# Changing a minibinder against a betaproteobacterial SH3 domain-containing protein

The target was an SH3 domain-containing protein from Betaproteobacteria.

Target sequence: MKAIVTQAWQATYADPIELNMGDELTLGRRDSEYPGWVWAACVRTGKSGWVPETLVQMKDELPVARRAYSGRELNVQPGDVITVIDTLFGWHWAQLKSGVVGWLPANHVAAWPAMRMRAERRSDAEDDEALAGQLQRLTRFASSGQANRGNELRA

Starting minibinder: SELNKNFIKNVASTVIEDFQAWIRRMRRRRRRRAIASMSSEQLLALLLDFTKDNLEELYKFLEAVTKGESGVSFDEFAEMLLEEVEKQFKELQ

Predicted complex (target, then binder):
């Protein structure tokens, strides 16, 4: 699902927690602003960060990471377009166009609309004929050698 | 102004991505022969028409991103976006 950023976000932590499956954790307080997030320290690396409570598995009375996890947050500005991969406890796990992946608050984005041609509203048979006719008209316009200037578009 | 320019550039890029996905879908299902043989000039004309069909929703996003303070009318937005879409499409060719 694509979304567009409506409010900026800056990553809170320069060195985010990174976990492998089975990593032992030391748990701290729960986040009062975003229920479902708990403070954790990775015993292996000494790094700390917020993790979703659903990541934590108790194994022989020891809290461990149920799966691999990154606490990385994205830096975004209004107008950035992102791909939402998952949503958890008020946060999106999302990818930037650069390929960087991380968390941002879900309420800092708006859903990107499904793009379509208006001709697609008809039945399949009618859409096929209407689309073919539209493509043929556009072909003639493009073949005029003037189509790239878009004179009709500058009304 | 910098926010408007960033918005226009990112939106143009995303519209082109959506158009390319739409073209791939149409080539598989309904218009394989006709669409598979289109020239770059024909694809550009179709892309501009695709963009026009979505201008109203895209303008609402500009208003949301700028909190209604863009300083750009709908007609100015349409001109700016269509020019940027054409520019970016030609760079891909």
């Amino acid at each position: 699902m694509k979304a567009i950023v409506t409010q900026a976000w800056q990553a809170t932590y320069a060195d985010p927690i990174e976990l492998n499956m089975g990593d032992e954790l030391t748990l701290g307080r729960r986040d009062s602003e975003y229920p479902g997030w708990v403070w954790a320290a990775c015993v292996r690396t000494g790094k700390s960060g917020w993790v979703p409570e659903t990541l934590v598995q108790m194994k022989d009375e020891l809290p461990v990471a149920r799966r691999a996890y990154s606490g990385r947050e994205l830096n975004v500005q209004p107008g950035d377009v992102i791909t939402v991969i998952d949503t958890l406890f008020g946060w999106h796990w999302a990818q930037l166009k650069s390929g960087v992946v991380g968390w941002l608050p879900a309420n800092h984005v708006a859903a990107w609309p499904a793009m379509r041609m208006r001709a697609e509203r008809r039945s399949d048979a009618e859409d096929d004929e209407a689309l073919a006719g539209q493509l043929q008209r556009l072909t003639r316009f493009a073949s005029s050698g003037q189509a790239n200037r878009g004179n009709e578009l500058r009304a | 102004s910098e926010l408007n320019k960033n918005f226009i550039k990112n939106v143009a890029s995303t519209v082109i991505e959506d158009f390319q996905a739409w073209i791939r879908r149409m080539r598989r299902r309904r218009r394989r022969r006709a669409i598979a043989s289109m020239s770059s000039e024909q694809l550009l004309a179709l892309l501009l028409d695709f963009t026009k069909d979505n201008l109203e929703e895209l303008y609402k996003f500009l208003e949301a991103v700028t909190k209604g303070e863009s300083g750009v009318s709908f007609d100015e937005f349409a001109e700016m976006l269509l020019e940027e879409v054409e520019k970016q499409f030609k760079e891909l060719q």

Every structure and binding effect described here was computed, and none was measured.

## 1. R31I

Modelled with the target, the R31I variant seemed to bind about as well as the starting design, which was kept. In the binder's second helix, R31 had formed a salt bridge with target D128, hydrogen-bonded to the backbone of D127 and leaned on L131. Isoleucine gave up the polar links and lay against target L131, A132 and L135. The added hydrophobic contact may have offset the loss.

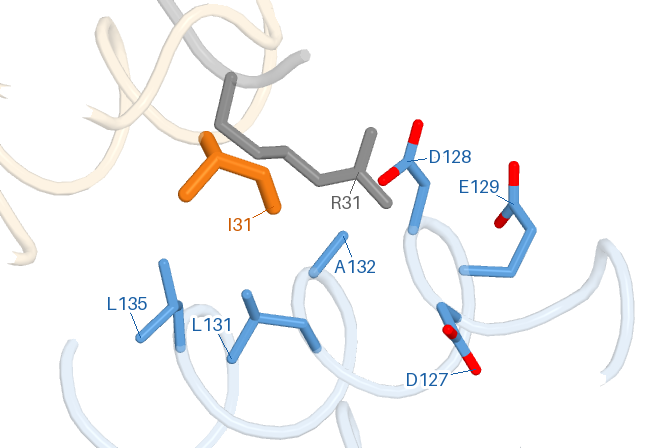
R31I near target D127, D128, L131 and L135, with the old side chain gray, the new one orange and target residues blue. These views use one predicted model apiece and draw its polar contacts as dashes; the discussion ignores those that don't recur across predictions.

## 2. I35L

After I35L, the predicted affinity was essentially unchanged, and the starting design stayed. Both side chains reached from the second helix to target L135, although binder R31 lost its hydrogen bond to the D127 backbone. This contact apparently accepted either branching pattern.

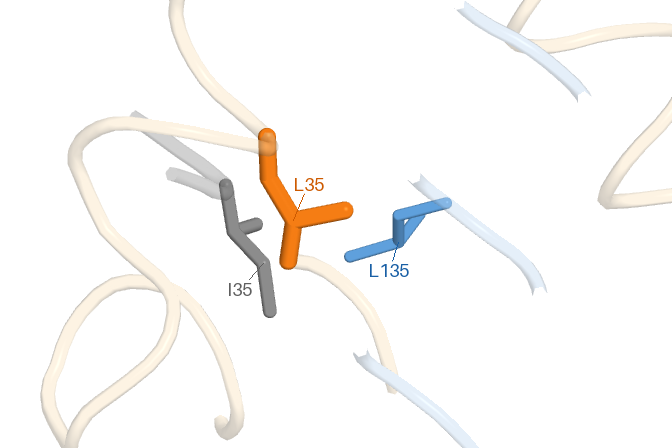
I35L beside target L135.

## 3. N6H

N6H improved predicted target engagement and became the best design so far. Asparagine, in the first helix, had hydrogen-bonded to target D80. Histidine preserved that bond and also rested against target G79. Glycine leaves its backbone exposed, so a flat ring may have added useful contact while still serving the aspartate. The gain came even though binder R31 let go of target L131 and the D127 backbone.

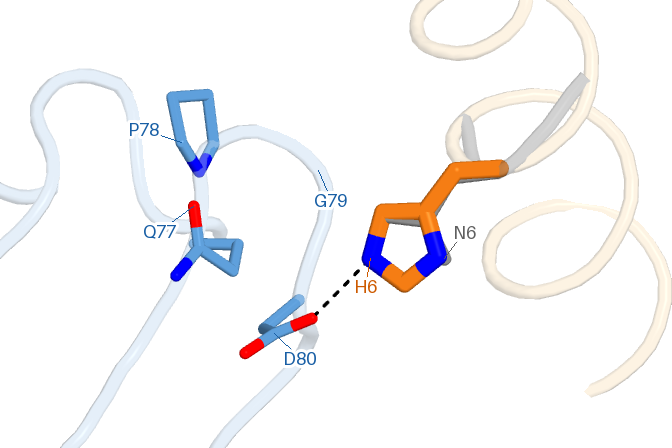
N6H near target G79 and D80, with the old binder laid onto the new pose.

## 4. M38F

Adding M38F probably weakened binding a great deal, and the change was dropped. M38 sat in the loop between the binder's second and third helices. It had touched target L135 in the starting design but had no stable contact in the N6H design. With phenylalanine, the complex could not be modelled reliably. A rigid ring may fit this loop less well than flexible methionine, but the contacts offered no explanation.

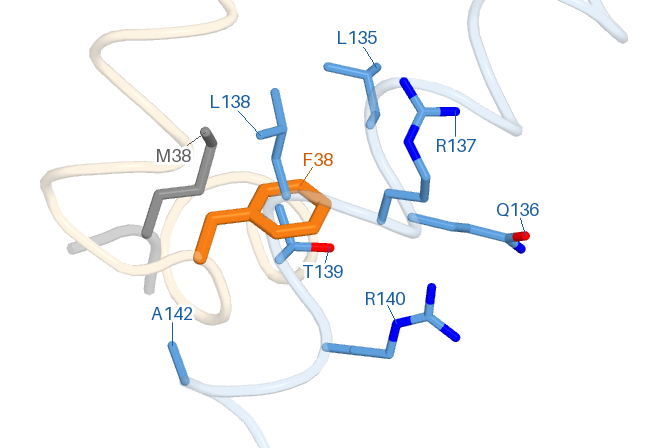
M38F near target L135, L138 and T139, with the variant laid onto the earlier design's pose.

## 5. S37G

S37G came out as neutral for predicted affinity and was not kept. Neither residue, near the end of the second helix, made lasting contact with the target. Glycine can loosen a helix, but no cost was evident here.

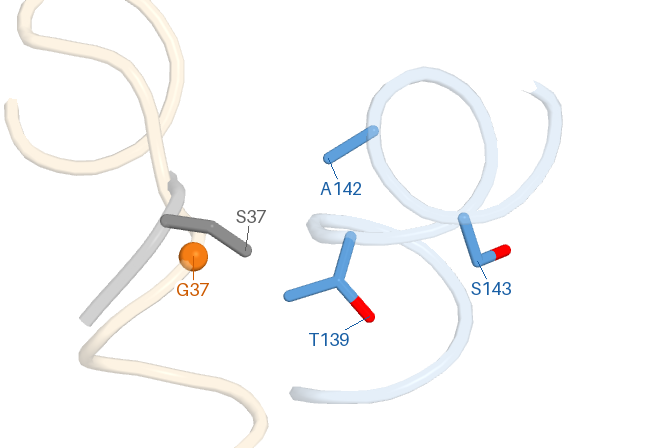
S37G with target T139, A142 and S143.

## 6. D49M

In the model, the D49M variant appeared to be a much weaker binder than the best design so far, and it was set aside. D49, in the third helix, had hydrogen-bonded to target Q134. Methionine could not offer the same carboxylate to the glutamine's amide, and no trustworthy binding arrangement emerged. Losing the bond or the charge may have contributed.

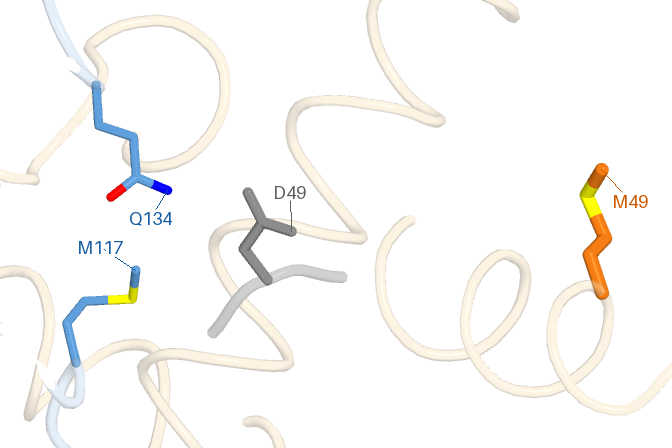
D49M near target M117 and Q134, with the variant laid onto the earlier design's pose.

## 7. D49L

After D49L, the predicted affinity was far lower, so N6H remained the best design so far. Leucine also removed the hydrogen bond to target Q134 and left the binder's placement uncertain. Similar results from a flexible and a branched hydrophobic residue suggested that aspartate's polarity or charge mattered, though neither variant showed exactly how.

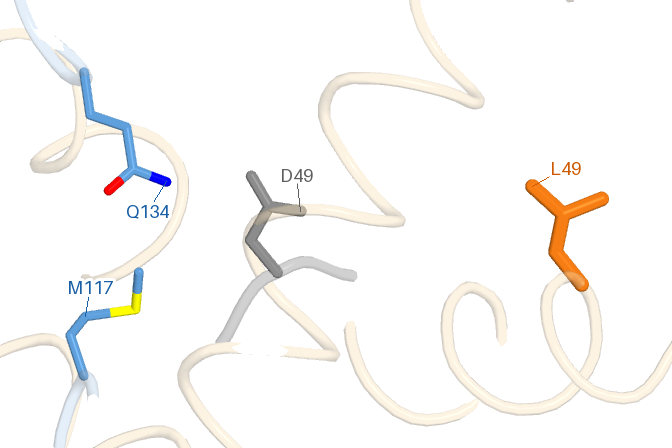
D49L near target M117 and Q134, with the variant laid onto the earlier design's pose.

## 8. A34L

With A34L, computed target engagement was comparable to the best design so far, and the change was not adopted. Alanine in the second helix had made no consistent contact, whereas leucine reached target L135. Elsewhere, binder F61 picked up target A111 and binder V65 lost target T6. Extra hydrophobic contact with L135 seemed to add little.

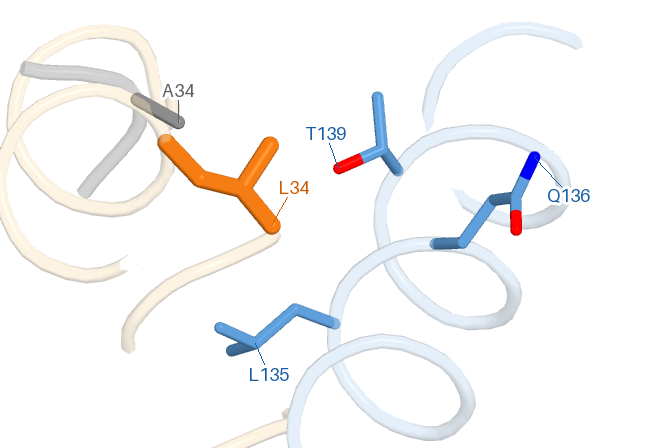
A34L near target L135, Q136 and T139, with the old binder laid onto the new pose.

## 9. F7Y

The F7Y variant probably bound far less strongly and was discarded. F7, in the first helix, had rested on I4 in a target strand. Tyrosine kept that contact and reached target P78 and G79, but the binder shifted. Binder T14, W22 and L46 lost touch with target V81, L131 and L135, respectively. The added hydroxyl may have been hard to accommodate beside I4, so that a wider local contact came at the expense of the overall fit.

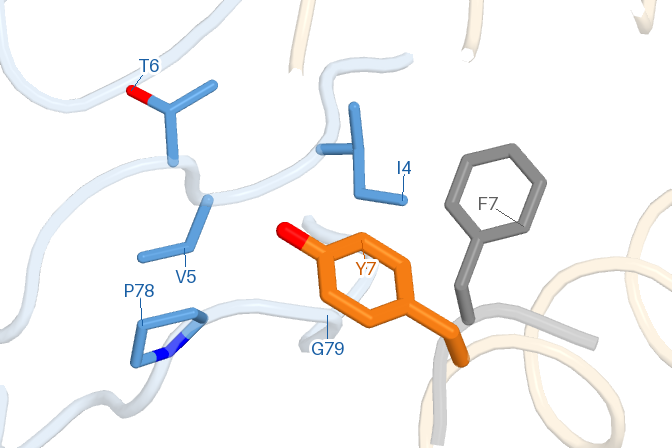
F7Y near target I4, P78 and G79, with the old binder laid onto the new pose.

## 10. L46R

L46R fell in the neutral class for predicted affinity and was not carried forward. Leucine in the third helix had nestled against target L135 and L138. Arginine only grazed target M117, D127 and D128, forming no salt bridge. The binder moved, and its W22 lost both a hydrogen bond to target E120 and contact with L131. The contacts did not explain why this cost so little, but the leucine was evidently dispensable in the model.

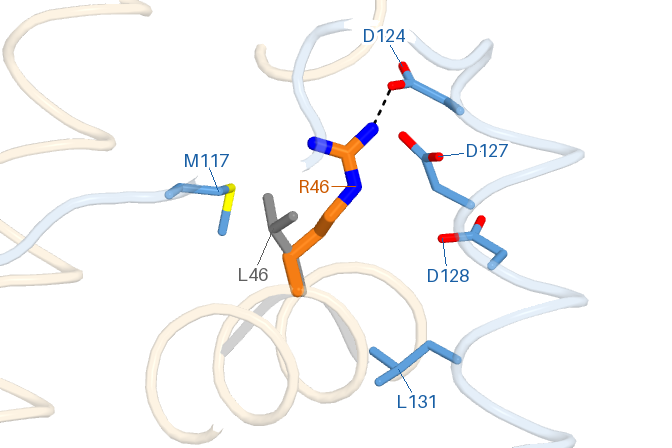
L46R near target M117, D127 and D128, with the old binder laid onto the new pose.

## 11. D18G

Modelled in the complex, D18G looked like a far weaker binder and was rejected. From the first helix, D18 had made a salt bridge with target K2, hydrogen-bonded to W112 and touched M115. Glycine did none of this, and neighboring binder E17 lost its salt bridge with target K97.

New contacts, including binder S13 with target K97 and binder V15 with target M115, did not compensate. Aspartate probably anchored this helix by pairing with both a lysine and a tryptophan, although glycine could also have destabilized the helix itself.

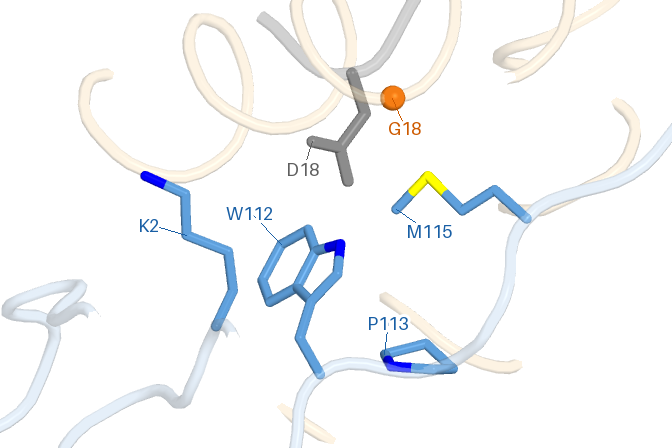
D18G near target K2, W112 and M115.

## 12. Q42E

After Q42E, the expected affinity was about the same, and the best design so far stood. Glutamine, early in the third helix, had only brushed target T139 and A142, while glutamate settled against L138. Binder R28 gained a salt bridge with target D128, but binder W22 and L46 lost contact with target L131 and L135, respectively. These shifts may have cancelled out.

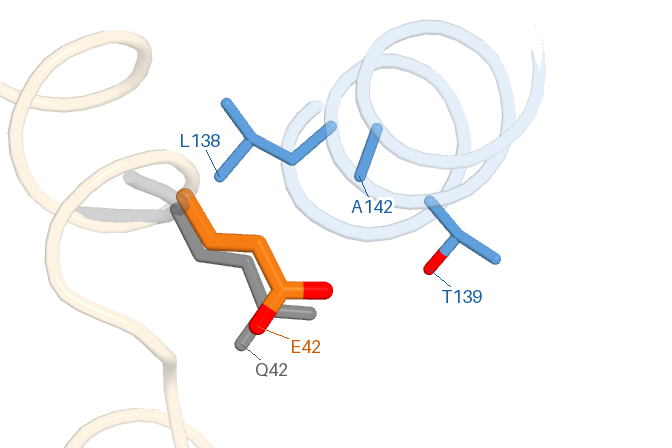
Q42E near target L138, T139 and A142, with the old binder laid onto the new pose.

## 13. T14F

T14F reduced predicted target engagement and was not retained. Threonine in the first helix had fitted against target K2, V81 and W112 while hydrogen-bonding to K97. Phenylalanine kept the packing but could not make that bond. Binder S13 bonded to K97 instead, yet binder E17 lost its salt bridge to that lysine and binder V65 lost target I4. The ring was perhaps too bulky for a site flanked by lysines.

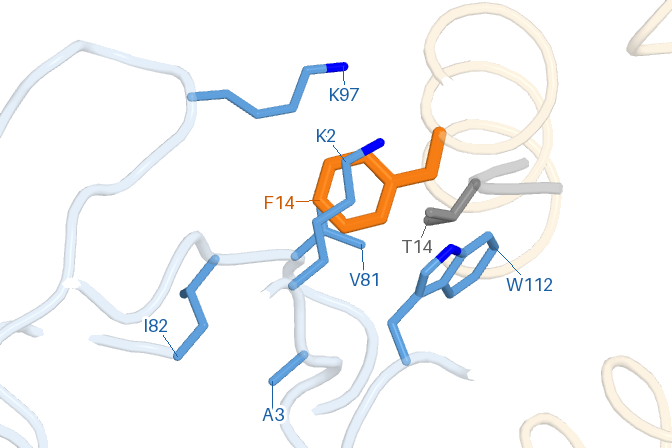
T14F among target K2, V81, K97 and W112.

## 14. L46F

The L46F variant probably bound about as strongly as the best design so far, which stayed in place. Phenylalanine retained leucine's contacts with target L135 and L138 and extended to M117, L131 and Q134. Since both this broader contact and arginine's sparse one made little difference, position 46 seemed to have little control over predicted affinity.

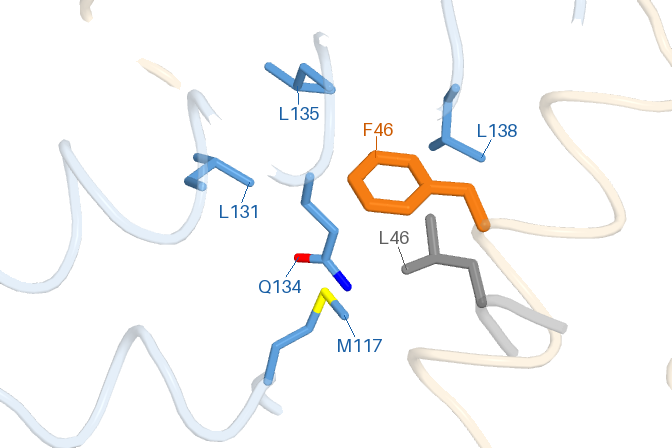
L46F among target M117, L131, Q134, L135 and L138.

## 15. F61L

F61L was classed as enhancing predicted affinity and joined N6H in the best design so far. Leucine, in the third helix, touched the same target residues as phenylalanine: I4, W112 and P113. Elsewhere, binder V15 gained contact with W112 and binder R31 regained target L131. Binder T14 lost its hydrogen bond to K97, while W22 and L46 lost target L131 and L135, respectively.

The smaller side chain may have let the helices settle more comfortably around W112, though the contacts alone did not establish this. The result also suggested that the lost K97 bond was not the whole story for T14F.

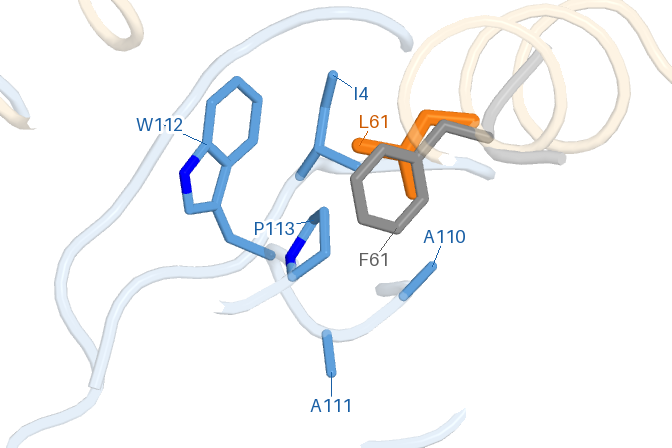
F61L against target I4, W112 and P113.

## What the predictions favor for this target

The best design overall was N6H + F61L. Its interface was modelled with confidence, and it was predicted to bind far better than the starting design.

Final sequence: SELNKHFIKNVASTVIEDFQAWIRRMRRRRRRRAIASMSSEQLLALLLDFTKDNLEELYKLLEAVTKGESGVSFDEFAEMLLEEVEKQFKELQ

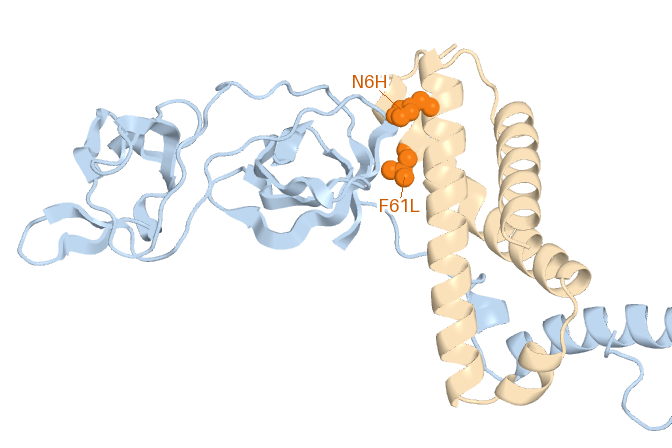
The final complex, with the target pale blue, the binder pale orange and the side chains changed by N6H + F61L as orange spheres.

The predictions favor well-fitted hydrophobic side chains over target I4, W112, P113 and M115. Binder F7, V11, V15, L58, L61 and V65 covered this surface, with F50 and W22 extending the contact to target M117. Size seemed to matter: leucine was preferred to phenylalanine at 61, phenylalanine to tyrosine at 7, and threonine to phenylalanine at 14.

Around that patch, they favor matched polar groups: histidine at binder position 6 for target G79 and D80, and aspartate at 18 for K2 and W112. Binder E17 and D53 added salt bridges to target K2 and K97 and to R118, respectively, though neither was changed. Aspartate was also preferred at 49, even though its bond to target Q134 was not a steady feature of the final model.

The target's helical surface around L131, L135 and L138 was more forgiving, and the changes at binder positions 31, 34, 35, 42 and 46 brought no clear predicted gain or loss. The changes to avoid, by these predictions, are removing the side chain of D18, making D49 hydrophobic, adding a hydroxyl to F7, and placing phenylalanine at 14 or 38.